The binder, an antibody Fv, covered a patch of loops, flanked by helix and strand, on a DUF1816 domain-containing protein from Cyanophyceae. All structures and binding effects described here came from a structure prediction model's assessment of the interface, and none was measured.

Target: MHSTETITEPLELAWWVEIMTVFPRCSYFFGPFMSAEEADRSKAGYIEDLEQEGSQVMFAQVKWCQPPELTIVEHQVFSKG

Starting design: VH: QVQLVQSGAEVKKPGESVKVSCKASGYTFTNYFMHWVRQAPGQGLEWMGWIYARQDRTQYNEKFKGRVTITADKSTSTAYMELSSLRSEDTAVYYCARTYGGPLYWGQGTTVTVSS VL: DIQMTQSPSSLSASVGDRVTITCKASQNISNFLAWYQQKPGKAPKLLISSYIPGISGVPSRFSGSGSGTDFTLTISSLQPEDFATYFCQQFRSSPLTFGQGTKVEIK

The two are predicted to dock like this:
Amino acid sequence: MHSTETITEPLELAWWVEIMTVFPRCSYFFGPFMSAEEADRSKAGYIEDLEQEGSQVMFAQVKWCQPPELTIVEHQVFSKG
Amino acid sequence: QVQLVQSGAEVKKPGESVKVSCKASGYTFTNYFMHWVRQAPGQGLEWMGWIYARQDRTQYNEKFKGRVTITADKSTSTAYMELSSLRSEDTAVYYCARTYGGPLYWGQGTTVTVSS
Amino acid sequence: DIQMTQSPSSLSASVGDRVTITCKASQNISNFLAWYQQKPGKAPKLLISSYIPGISGVPSRFSGSGSGTDFTLTISSLQPEDFATYFCQQFRSSPLTFGQGTKVEIK
């Protein structure tokens, strides 16, 4: 999922699980969550889902933010792998 | 412009249920939590629960012991709160509130009176 | 559950006064705290949130400070429209909880 062009409405300012992958080079945001604890408990499942789809997870973190969109393609860091 | 319009006042007897609606406009309904908060006469604010309609996720304040049900109709951008087994202490103004980090935009409130 | 305790429960003040309301959390909530104003018969209105940059329509005389467990709402020069009840609210953990309120009355 590589769309960066669909910025129609702001997303919630809340806790999110951000997961950055290597292939494709993307940041994914899962949420929103009302608490950091709920987000943290969900993190492993999202990592597993992405890995089952063939993604290689670089890192995952729980953060308080308003994501610009749910998936951000990282254009400036392409891996030729 | 964000706007939340709630259904009108209700008078109920103990043991009955009430279902309050909250119609949202001016934003993408499914992108934000919708909270329900009540205020008994002369009292402070009490959080009842929230819904995140995009994923049909809810969380309730355990204080209500399963008497509260929060639902949403995405096609009409309307949230609902149903409180069952009403008691006199449930007499309050009930608010819906859309969040941005916390309750930011509030409905006008719905007065529910529970009396014999 | 995180208890939010406001003080004072009420106060009387004159137009032009500096008003300070405090809110204490029973646990560390970092800075996940908001302040609301409520006038009789109206829904609460958000004044200050630690994580929302700039809330439109809120006069600059309202300011919030604190982190951890101790928080303060300050009204630097009280105006006639500021006579209302003020609530703090934590949004660090579920269930979301509010302070009991502080009623600001005209002296």

HC and LC mark the binder's heavy and light chains, each numbered sequentially. Residues without a prefix belong to the target.

## Round 1

HC F33→Y + LC Y51→G was predicted to destabilize the complex severely relative to the starting design. HC F33, in CDR-H1, had lain against E12, P32, F33 and M34, with its backbone hydrogen-bonded to E12, while LC Y51, in CDR-L2, rested on W64. The variant had no reliable pose. Either crowding by the added hydroxyl or loss of the light-chain ring could have been responsible.

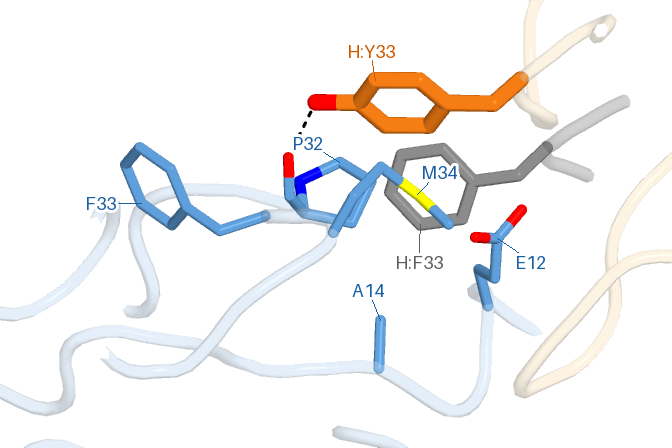
HC F33→Y near E12, P32, F33 and M34, with the old side chain gray, the new one orange and target residues blue. Here and below, any dashes link polar atoms that lie close in one sampled model; the text goes by what most predictions agree on, which may be fewer bonds.

## Round 2

With HC N31→S + HC F33→S + LC Y51→F, the modelled interface deteriorated sharply. HC N31 had hydrogen-bonded to the P10 backbone, but no dependable placement remained to show the new contacts. Serine probably could not fill the space of the HC F33 ring, though that mutation was not tested alone.

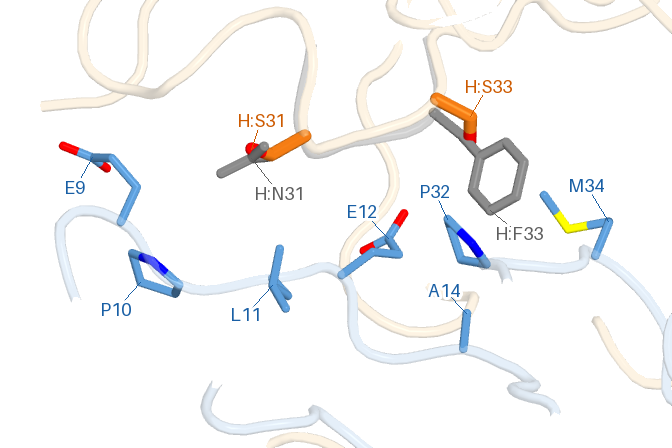
HC F33→S + HC N31→S, overlaid on the earlier pose near P10, E12, P32 and M34.

## Round 3

HC R57→L was predicted to be very harmful. This CDR-H2 arginine had donated a hydrogen bond to the P32 backbone and formed a salt bridge with E38. Leucine can do neither, which plausibly explains why the model could no longer place the binder with confidence.

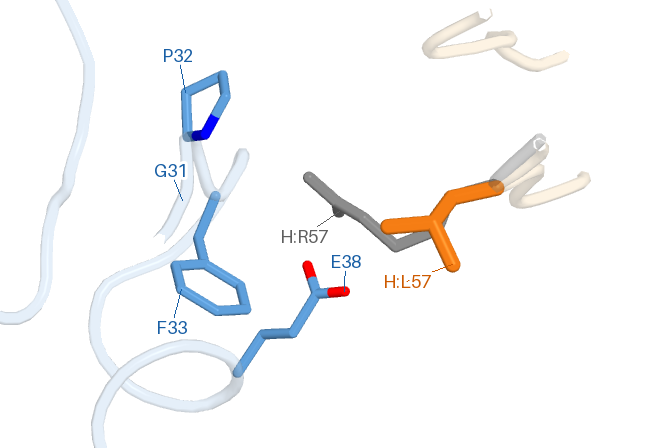
HC R57→L, overlaid on the earlier pose beside P32, F33 and E38.

## Round 4

LC L96→F was predicted to improve binding and became the running best. The CDR-L3 leucine had made no consistent contact, whereas phenylalanine reached M34, as LC F91 now did too. Methionine packs well against aromatic rings, so the gain probably came from enclosing it more fully.

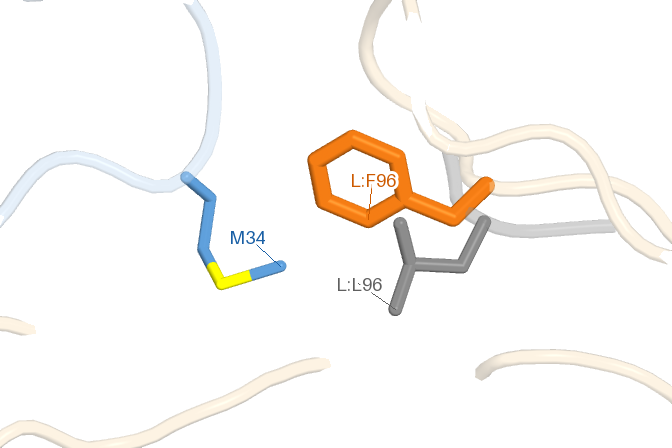
LC L96→F beside M34.

## Round 5

HC Y52→F + HC G101→A was predicted to impair binding and was dropped. HC F52 kept the tyrosine's contact with P32. In CDR-H3, alanine exchanged glycine's backbone hydrogen bond with L13 for packing against L13 and W64. CDR-H1 gained contacts with E9, but LC Y51 lost a backbone hydrogen bond to W64 and LC F91 left M34, losses that may have outweighed the gains.

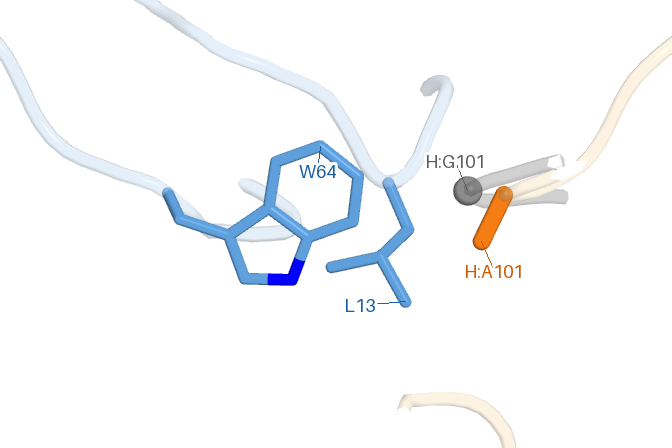
HC G101→A with L13 and W64.

## Round 6

The modelled interface also deteriorated with HC W50→F + HC G101→A. The smaller CDR-H2 ring still met M34, and alanine again touched L13 without the backbone bond. Hydrogen bonds from HC N31 to P10 and from LC Y51 to W64 disappeared, along with HC Y100's packing on L13, suggesting a looser fit.

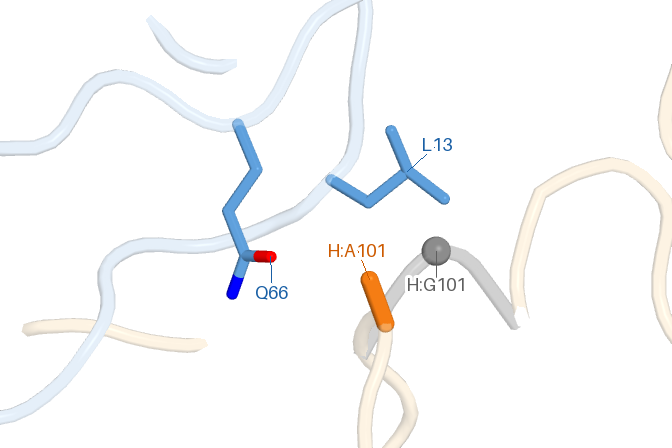
HC G101→A near L13 and Q66, with the old binder superposed on the new pose.

## Round 7

HC Y32→H + LC R92→K was predicted to stabilize the complex, and both mutations joined LC F96 in the running best. Histidine preserved tyrosine's packing on E12 and added a hydrogen bond to it, while the CDR-L3 lysine kept arginine's salt bridge with E37. The new bond was a plausible cause, but the two mutations were not separated.

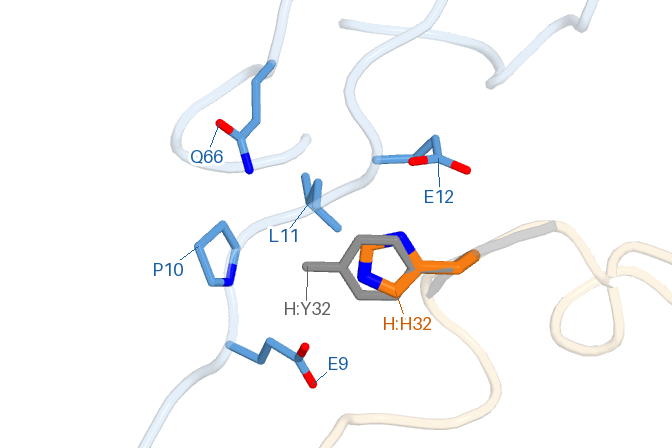
HC Y32→H near E9, P10, L11 and E12.

## Round 8

HC R57→F was predicted to impair binding greatly. In the running best, the arginine hydrogen-bonded to the P32 backbone, and with phenylalanine no trustworthy pose emerged. Together with the leucine variant, this suggested a need for a polar donor that hydrophobic bulk could not meet.

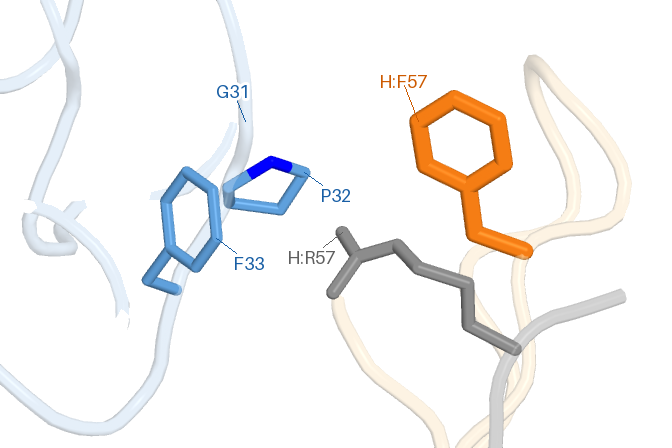
HC R57→F near G31, P32 and F33.

## Round 9

HC N31→V was predicted to be harmful. By now the asparagine only grazed E9 through E12, and valine likewise just brushed I7, P10 and E12. These faint contacts did not explain the decline.

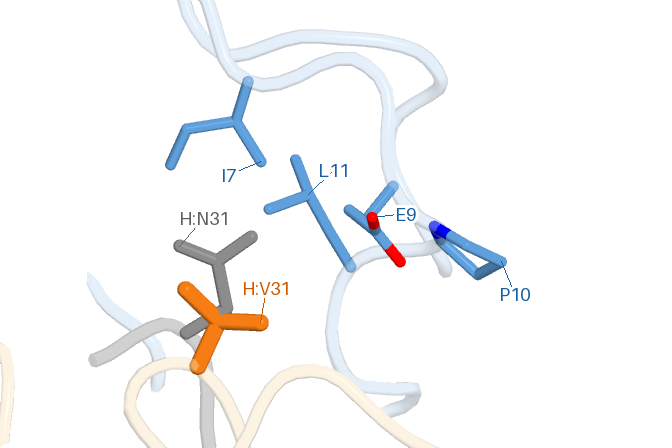
HC N31→V near I7, E9, P10 and L11.

## Round 10

For HC Y52→F + HC Y100→D + HC G101→A, the prediction was a strongly destabilized complex. HC Y100 had packed against L13 and Q66 and hydrogen-bonded to Q66, whereas aspartate held no stable contact. HC F52 stayed on P32, and alanine again replaced the L13 backbone bond with packing. Light-chain contacts with L13, M34 and W64 were also lost. The setback exceeded that of round 5, pointing to aspartate as a poor partner for this acidic surface, although the background differed too.

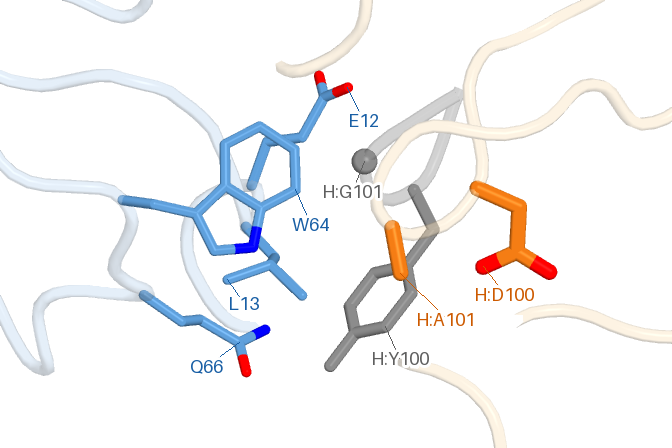
HC G101→A + HC Y100→D with E12, L13, W64 and Q66.

## Round 11

HC T28→K + LC S93→H was predicted to be harmless but of no clear benefit, so the running best stood. In place of threonine's packing on E9, lysine bonded to it through its own backbone. Histidine only skimmed E37, where serine had had no lasting contact. Neither formed a salt bridge with the nearby glutamate.

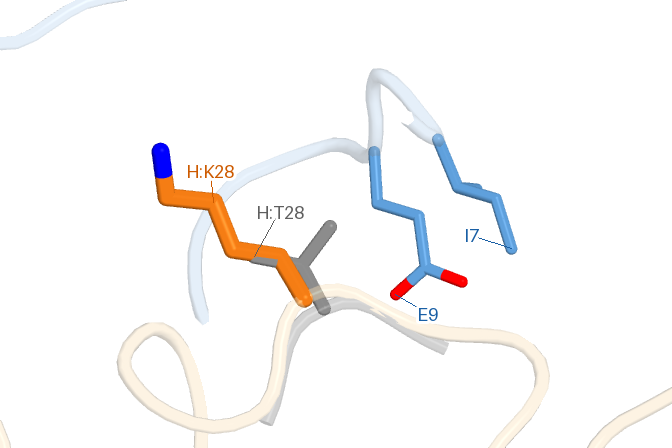
HC T28→K near I7 and E9.

## Round 12

The modelled interface deteriorated drastically with HC F33→Y + HC G101→P, leaving no credible pose. Tyrosine added a hydroxyl where HC F33 had fitted among E12, P32, F33 and M34. Proline restricts the backbone and lacks an amide hydrogen, so it may have disrupted the pairing with L13.

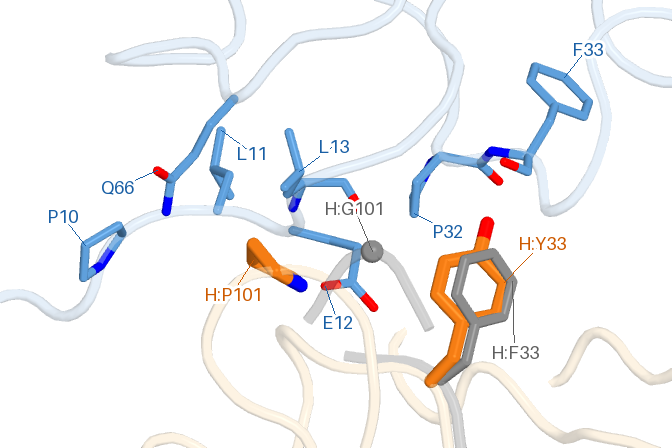
HC F33→Y + HC G101→P, overlaid on the earlier pose near E12, L13, P32 and F33.

## Round 13

HC W50→F + HC Y52→F + HC G101→A was predicted to destabilize the complex. The phenylalanines retained M34 and P32 respectively, and alanine packed on L13 without glycine's bond. LC F91 gained W64, but HC F33 lost its backbone bond to E12 and HC Y100 its packing on L13 and Q66, perhaps reflecting a shift in the loops.

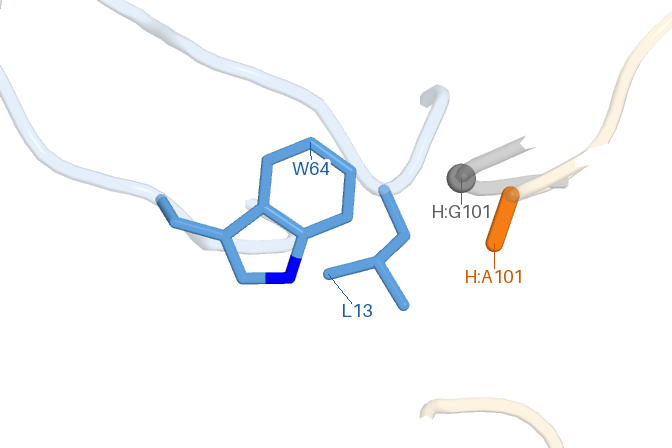
HC G101→A beside L13 and W64.

## Round 14

HC Q55→L + HC G101→L + LC S94→Y was predicted to be severely harmful, and the binder's placement became uncertain. HC Q55 had hydrogen-bonded to the G31 backbone, which a leucine side chain cannot do. The other mutations added bulk at the L13 pairing and at a CDR-L3 position with no regular contact. Any of the three could have contributed.

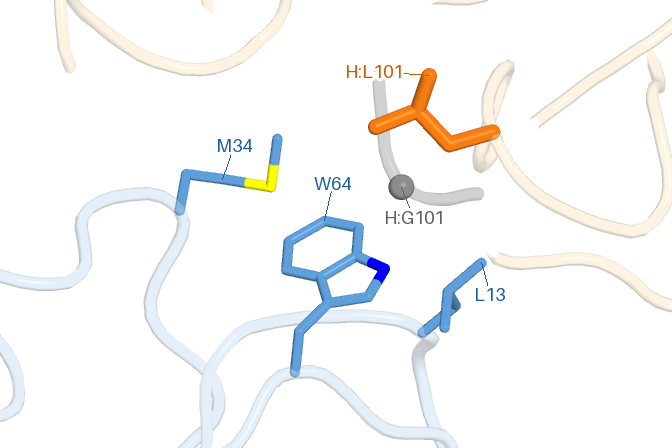
HC G101→L near L13, M34 and W64.

## Round 15

HC W50→F + HC G101→A + HC P103→A was predicted to improve binding and became the running best. HC F50 kept M34, HC A101 traded the L13 backbone bond for packing, and HC position 103 made no steady contact before or after. HC H32 gained a hydrogen bond to E9, HC R57 packed on F33 and HC T99 on M34, while HC H32 and HC F33 gave up contacts with E12.

Removing proline may have let CDR-H3 accommodate the pair of mutations that fared poorly in round 6. That remained an inference, since HC P103→A was never isolated and the round 7 mutations were now present.

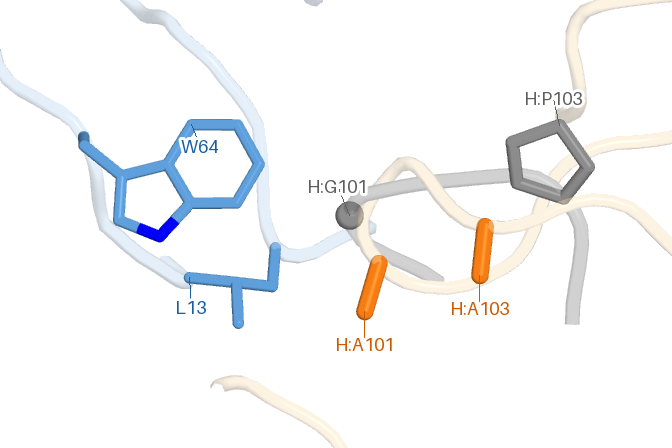
HC G101→A + HC P103→A near L13 and W64.

## The resulting design

The round 15 design was the best overall, with a confidently modelled interface and much better predicted binding than the start. It carried HC Y32→H + HC W50→F + HC G101→A + HC P103→A + LC R92→K + LC L96→F.

Final design: VH: QVQLVQSGAEVKKPGESVKVSCKASGYTFTNHFMHWVRQAPGQGLEWMGFIYARQDRTQYNEKFKGRVTITADKSTSTAYMELSSLRSEDTAVYYCARTYAGALYWGQGTTVTVSS VL: DIQMTQSPSSLSASVGDRVTITCKASQNISNFLAWYQQKPGKAPKLLISSYIPGISGVPSRFSGSGSGTDFTLTISSLQPEDFATYFCQQFKSSPFTFGQGTKVEIK

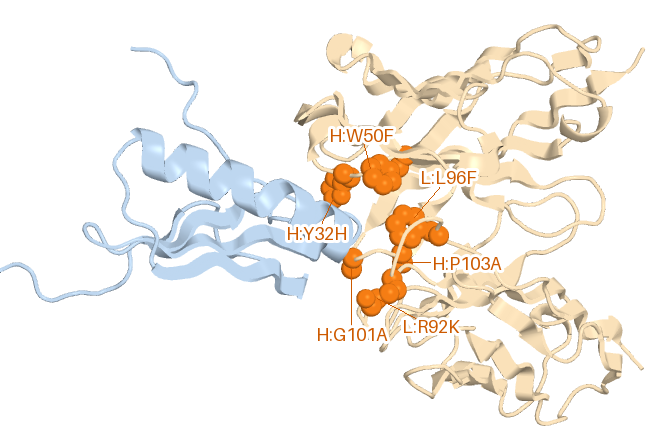
The final complex, with the target pale blue, the binder pale orange and side chains changed from the start as orange spheres.

## What the target wants

The predictions favored an aromatic enclosure for M34, built from HC F33, HC H35, HC F50 and LC F96. HC F33 and HC Y52 covered P32, while LC F32, LC Y51 and LC F91 covered W64, with LC F32 also reaching W15. Around this core they favored hydrogen-bond donors: HC T28 and HC H32 for E9, HC T99 for E12, and above all HC R57 for the P32 backbone and E38.

Beside L13, they favored a small residue at HC 101, with alanine succeeding only in the combination that included HC A103. They disfavored hydrophobic replacements for HC R57 and valine at HC 31. Changes to HC F33, phenylalanine at HC 52, aspartate at HC 100, and proline or leucine at HC 101 also warranted caution, though each was tested only alongside other mutations.